Biochemist: The target is UPF0125 protein HMPREF9064_0448, from Pseudomonadota: MANKINIQITYAFPDHHYLKTFSVDEGTMVQTAIVQSGILQQFNDIDLRTNKIGIFSRPVKLNDQLKEGDRIEIYRPLLADPKEIRRKRAEEQAKKK

The starting minibinder is: SDEEEDDLLEEFYRIVLRPYKDLKRFVKKNPTPENKALLREKKADFLKNEKEYERRYRKRFGQ

In silico complex, binder last:
Amino acid sequence: MANKINIQITYAFPDHHYLKTFSVDEGTMVQTAIVQSGILQQFNDIDLRTNKIGIFSRPVKLNDQLKEGDRIEIYRPLLADPKEIRRKRAEEQAKKK
Amino acid sequence: SDEEEDDLLEEFYRIVLRPYKDLKRFVKKNPTPENKALLREKKADFLKNEKEYERRYRKRFGQ
Repeated sequence: MANKINIQITYAFPDHHYLKTFSVDEGTMVQTAIVQSGILQQFNDIDLRTNKIGIFSRPVKLNDQLKEGDRIEIYRPLLADPKEIRRKRAEEQAKKK
Repeated sequence: SDEEEDDLLEEFYRIVLRPYKDLKRFVKKNPTPENKALLREKKADFLKNEKEYERRYRKRFGQ
């Protein structure tokens, strides 16, 4: 009776990009899908209490439900101070000009 | 306030900008058809969310 949906999960670095496609039951929560993916066994630095999670560059909660075709994105923590962030944003805006 | 502005810029960088730049660098080193397709999709996500963050920034802090 459970319908399956296909979703993706990704965890990206400058040098490599983890991407996995897998199936979960319709209505599965974000947290459950992350556990089912096996990504936590692949990367021991992921902590769902501290890592930001999103879908298509939008923040989501761990108890949000998934839809067919969603891509769960786990974002690395910030290692640089806020001044570095302002510099990188300014570089991006200069390019748009 | 400065803290609110920093929080919004930090969110944009961590969620929108850095993931796109990381993928772009990865695909440059590993230019398979599958990776190129993923980058095209991520670029579309980036452009859409960049516009949304510019709107939020101007509404809160700008002109």

All structures and binding effects here are computed predictions, untested by experiment.

Would K24Q/K29R leave the binder holding the target any differently?

Structural biologist: No, predicted binding is essentially unchanged. Both substitutions are in the binder's first helix. Neither sequence can be placed reliably on the target, so there are no contacts to compare, and the starting design remains the parent sequence.

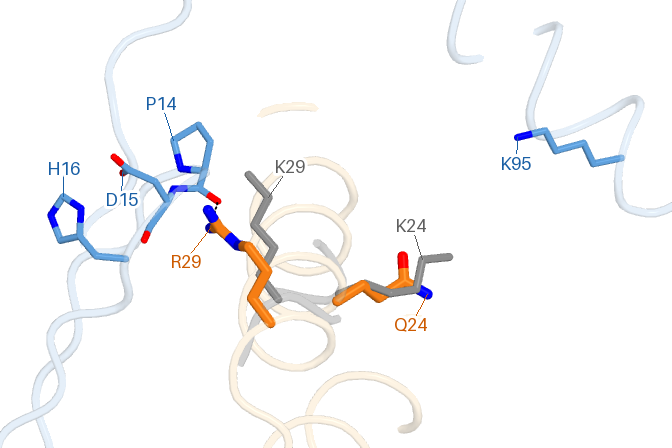
K24Q/K29R near target P14, D15 and H16, with old side chains gray, new ones orange and target residues blue. Each close-up shows one of several predicted models, with close polar atoms joined by dashes; the text follows the consensus of the predictions, so the two can differ.

Biochemist: Say we put D22F/F26N into that helix. Gain, loss, or no real change?

Structural biologist: A predicted loss. The variant gives up an acid and moves an aromatic ring one turn along, but without a dependable binding mode the cause is unclear.

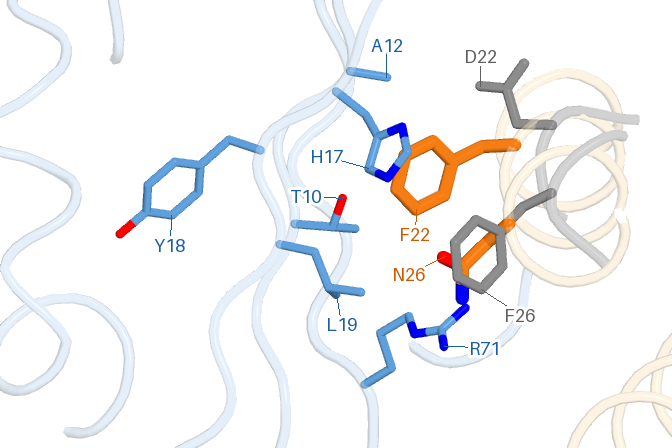
D22F/F26N near target H17, L19 and R71, with the old binder laid onto the new pose.

Biochemist: Does R18V/K24W tend to improve or spoil binding?

Structural biologist: It seems to do neither in the models. Trading two positive charges on the first helix for hydrophobic groups leaves the docking uncertain, and the parent sequence stays.

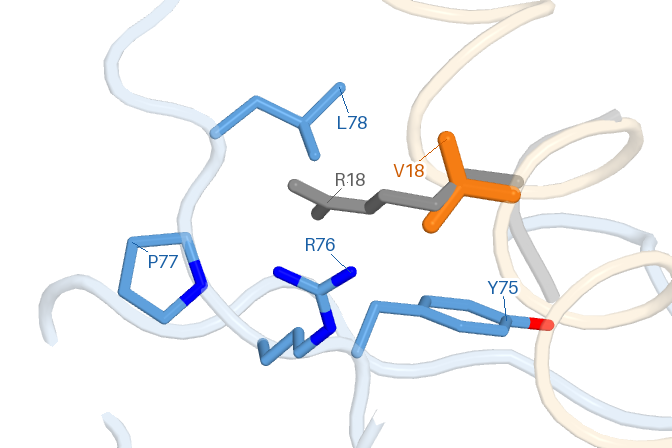
R18V near target Y75, R76, P77 and L78.

Biochemist: Assess whether E10R/L38R damages binding.

Structural biologist: It doesn't; predicted binding is stable. An extra arginine on each helix still defines no clear interface, and neither is kept.

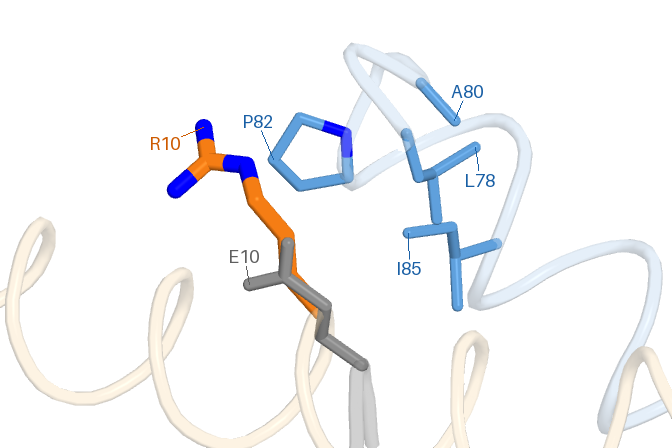
E10R near target L78, P82 and I85.

Biochemist: Would I15Y/F26Y bind any differently from the parent sequence?

Structural biologist: Yes, it is predicted to bind more strongly, and a credible interface appears. Binder Y15 rests against target K52, S57, P59 and Y75, with a backbone hydrogen bond to S57. Binder Y26 lies against target H16 and H17. Tyrosine's ring and hydroxyl may suit these partly polar surfaces, though I can't divide the credit. Both substitutions carry forward.

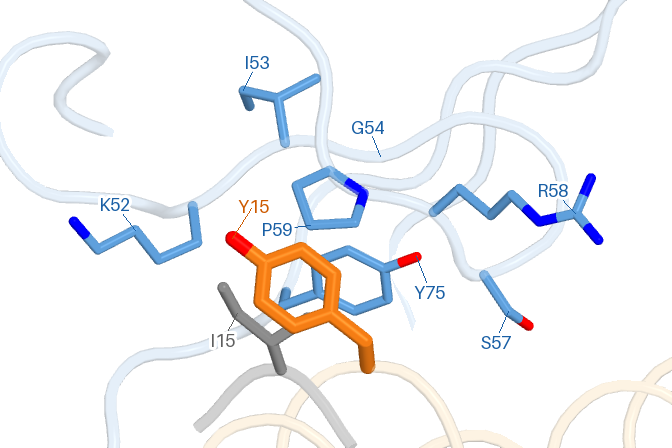
I15Y near target K52, S57, P59 and Y75.

Biochemist: Say we add E10Y/Y26S. Gain, loss, or no real change?

Structural biologist: A predicted gain, making this the parent sequence. Binder E10 touches target L78, whereas Y10 reaches P82 too. Binder S26 stays against target H16 and H17, adding hydrogen bonds to both their backbones and the H17 side chain, plus a backbone-to-backbone bond with P14. Elsewhere, binder E11, R18 and K29 pick up target P59, L78 and D15 respectively, while some contacts with target S57 disappear. Either substitution, or both, could be responsible.

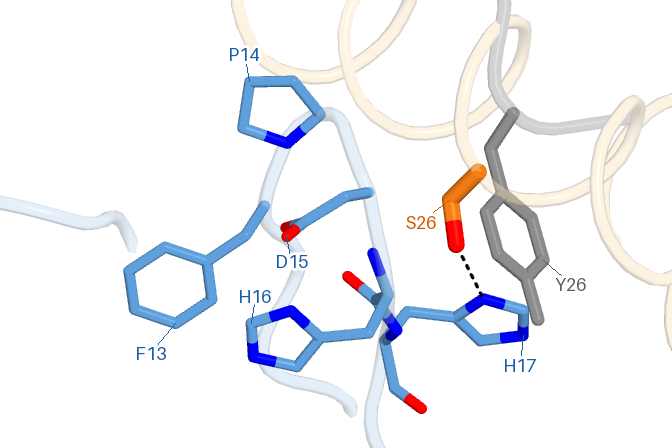
Y26S near target P14, H16 and H17.

Biochemist: Is R14A likely to improve or spoil binding?

Structural biologist: It improves modeled binding and is kept. On the first helix, R14 leans on target K52 and L78, while alanine only grazes Y75 and L78. Binder Y10 now reaches target K52. Removing the arginine plausibly makes room for that ring and takes a positive charge away from the lysine.

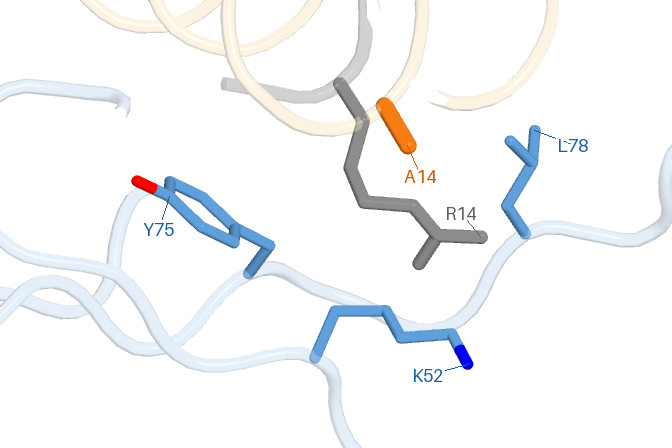
R14A near target K52, Y75 and L78.

Biochemist: Assess whether K42F/N49L, in the second helix, damages binding.

Structural biologist: It does; predicted binding suffers badly, and the binder no longer docks convincingly. Binder K42 makes a salt bridge with target E73 and a hydrogen bond to S57, neither of which a phenyl ring can supply. Binder N49 only brushes target F56, S57 and R58, but its replacement may contribute too.

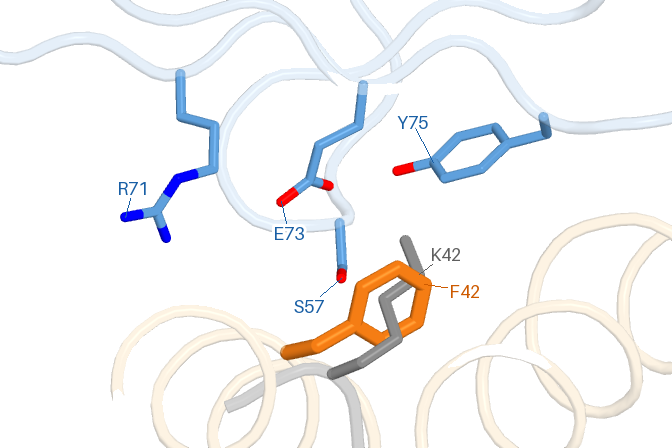
K42F near target S57, R71 and E73.

Biochemist: Would Y10E bind any differently from the parent sequence?

Structural biologist: Yes, far more weakly, by prediction. Binder Y10 spans target K52, L78 and I85, while glutamate keeps only L78. The ring probably covers these hydrocarbon surfaces better than a carboxylate can. Farther along the helix, binder S26 also loses its bonds to the target backbone at P14 and H16.

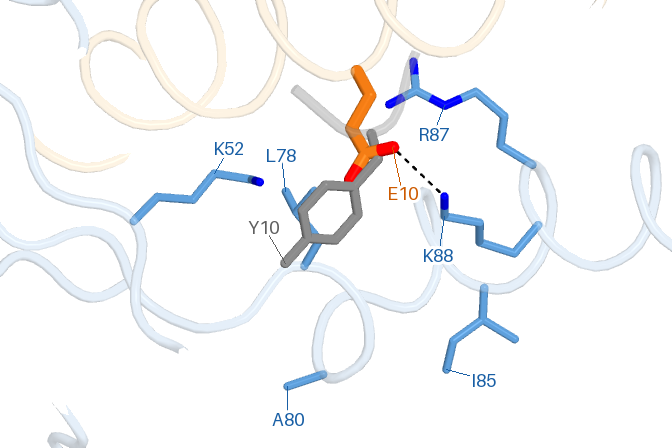
Y10E near target K52, L78 and I85.

Biochemist: Say we engineer in Y10E/R18Q. Gain, loss, or no real change?

Structural biologist: A large predicted loss. Binder E10 touches target L78 and I85 but misses K52. Binder R18 hydrogen-bonds to the backbones of target R76 and P77, and glutamine keeps only the R76 bond. The same S26 bonds vanish again. Since Y10E is costly alone, this variant doesn't reveal glutamine's share.

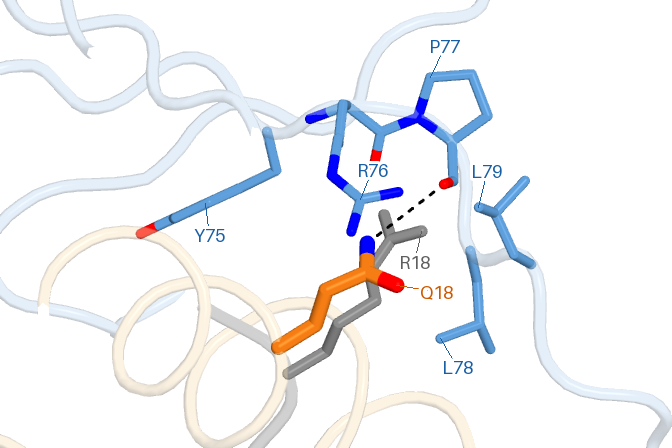
R18Q, within Y10E/R18Q, near target R76, P77 and L78.

Biochemist: Tell me whether Y10E/S26Y tends to improve or spoil binding.

Structural biologist: It spoils predicted binding severely, and the binder shifts on the target. Binder E10 retains only target L78. Binder Y26 keeps the backbone bond to target P14 but lacks serine's hydrogen bonds to H16 and H17. Binder K29, E34 and N35 also let go of target D15, L19 and H17 respectively.

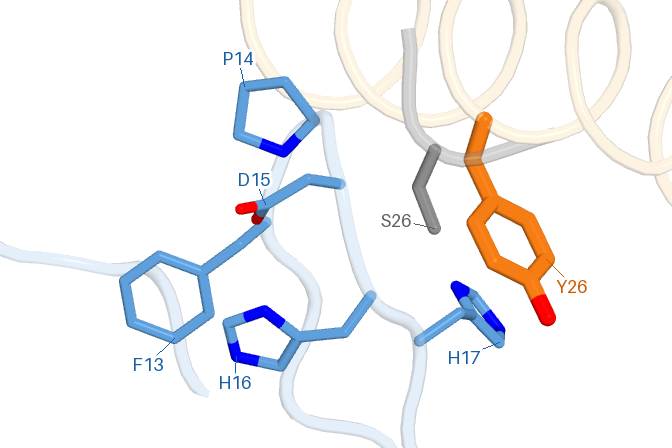
S26Y, within Y10E/S26Y, near target P14, H16 and H17.

Biochemist: Assess whether R18Q alone damages binding.

Structural biologist: It does; computed binding falls sharply. Glutamine still lies against target R76, but here loses the L78 contact and the bonds to the R76 and P77 backbones. Binder S26 also loses its bonds to target P14 and H16. Arginine's reach and hydrogen-bond donors apparently outweigh the cost of sitting near the positive target R76.

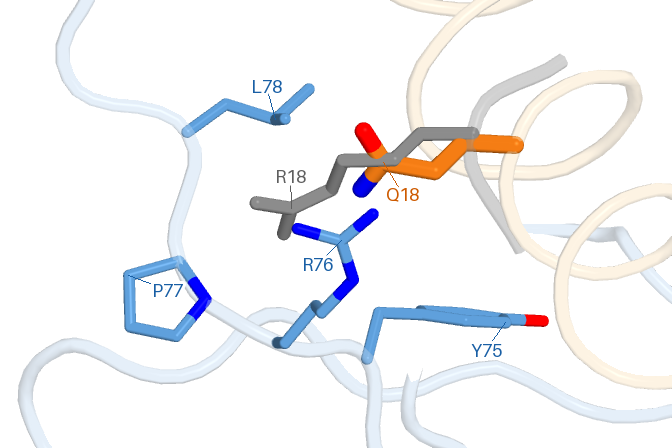
R18Q near target Y75, R76, P77 and L78.

Biochemist: Would Y15D/N49Y change how well the binder holds the target?

Structural biologist: Yes, it is expected to bind much more weakly, with no reliable placement. A short, charged aspartate probably can't replace the binder's Y15 ring against target K52, P59 and Y75. However, binder position 49 gains bulk at the same time, so the blame can't be assigned.

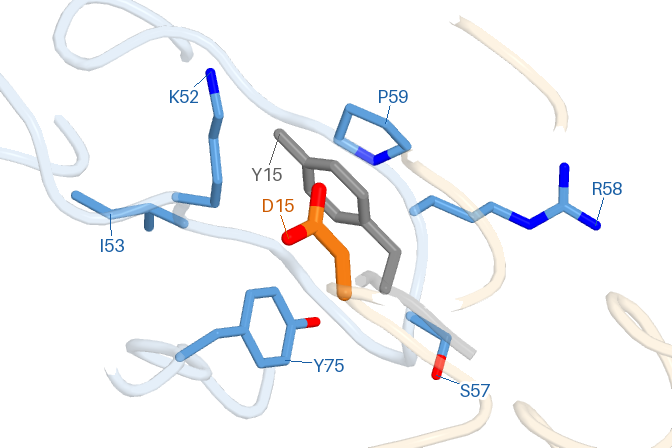
Y15D near target K52, P59 and Y75, with the variant laid onto the parent's pose.

Biochemist: Say we introduce F12M. Gain, loss, or no real change?

Structural biologist: A large predicted loss, and the docking becomes uncertain. F12, on the binder's first helix, sits against R89 in a target helix. A flat aromatic face can pair favorably with arginine, which flexible methionine may fail to reproduce.

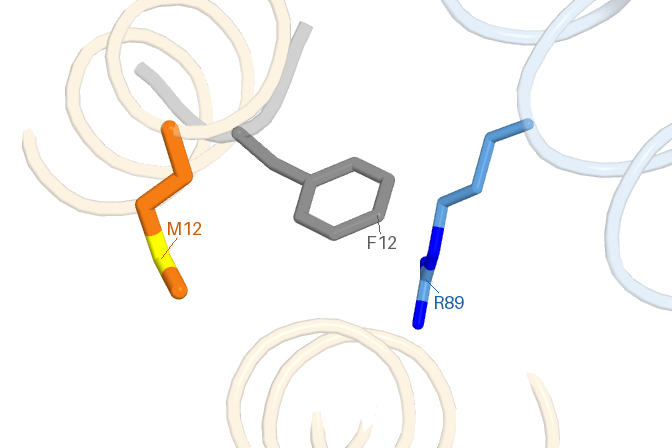
F12M near target R89, with the variant laid onto the parent's pose.

Biochemist: Does N49L by itself tend to improve or spoil binding?

Structural biologist: It spoils it greatly in the models. Asparagine skims target F56, S57 and R58; leucine settles against S57, and binder D45 loses contact with target F56. These small changes don't explain so large an effect.

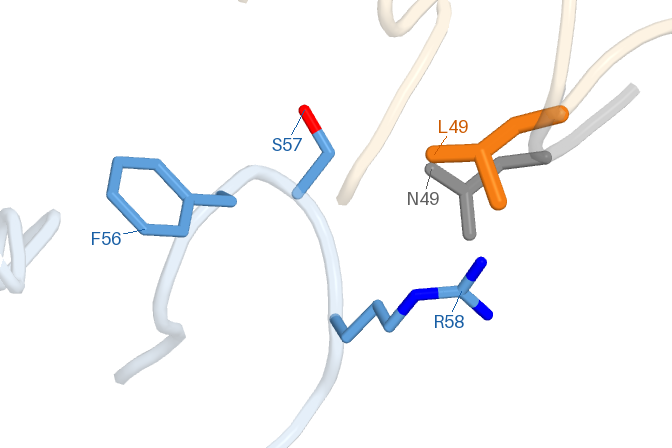
N49L near target F56, S57 and R58.

Biochemist: Assess whether Y10R/K29A damages binding.

Structural biologist: It does; predicted binding suffers heavily. Arginine gives up tyrosine's packing against target K52, L78 and I85, and hardly reaches P82 and I85. Alanine largely withdraws from target D15, removing a positive charge beside that acid. Binder S26 loses its bond to target P14 as well. Both substitutions could matter.

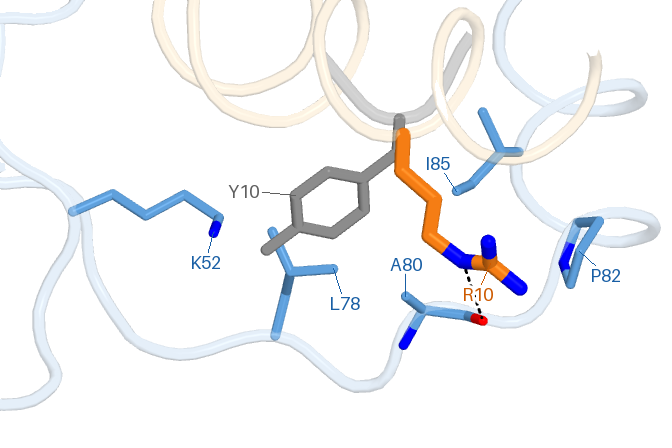
Y10R near target K52, L78, P82 and I85.

Biochemist: Would L23E/F46M bind any differently from the parent sequence?

Structural biologist: Yes, far more weakly in the prediction. Binder position 23 trades packing against target H17 for a hydrogen bond, while binder S26 loses its bonds to the target's P14 and H17 backbones. Position 46, on the binder's second helix, has no consistent target contact either way, though it might support the fold. Their effects can't be separated.

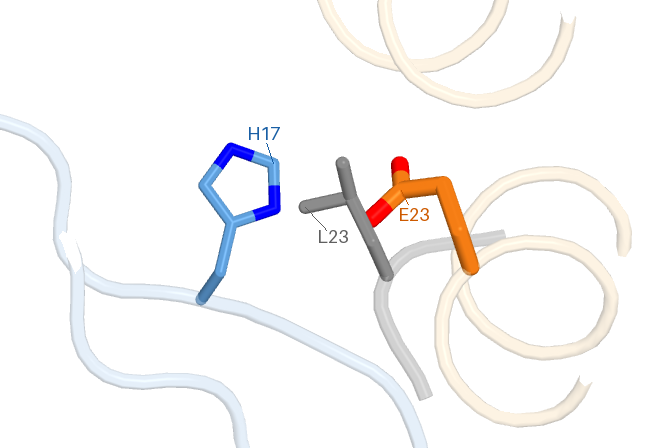
L23E near target H17.

Biochemist: Say we make S26Y alone. Gain, loss, or no real change?

Structural biologist: A large predicted loss. Tyrosine lies against target D15, H16 and H17 and keeps the P14 backbone bond, but serine's other hydrogen bonds go. Binder K29, E34 and N35 again lose contacts with target D15, L19 and H17. I infer that a small hydroxyl side chain fits closely into this loop, where a bulky ring holds its neighbors away.

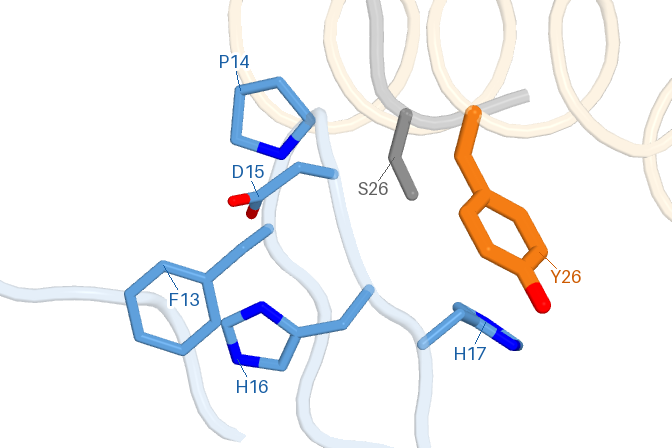
S26Y near target P14, D15, H16 and H17.

Biochemist: Which design comes out best overall?

Structural biologist: The one carrying E10Y/R14A/I15Y/F26S, which has a confidently modeled interface and is predicted to bind far better than the start: SDEEEDDLLYEFYAYVLRPYKDLKRSVKKNPTPENKALLREKKADFLKNEKEYERRYRKRFGQ

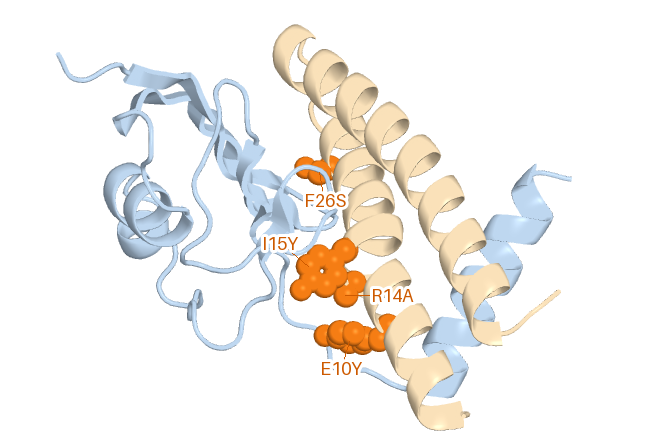
The final complex, with the target pale blue, the binder pale orange and the E10Y/R14A/I15Y/F26S side chains as orange spheres.

Biochemist: What does this target want from a binder?

Structural biologist: The predictions favor aromatic rings along the binder's first helix: Y10 against target K52, L78 and I85, F12 against R89, and probably Y15 against K52, P59 and Y75, although Y15 is never varied alone. They also favor a small residue at binder position 14, arginine at 18 to reach the target's R76 and P77 backbones, and serine at 26 for the target loop from P14 to H17.

On the second helix, they favor keeping N49, for unclear reasons, and probably K42 opposite target E73. They argue against glutamate at binder position 10, methionine at 12, arginine at 14, glutamine at 18, tyrosine at 26 and leucine at 49.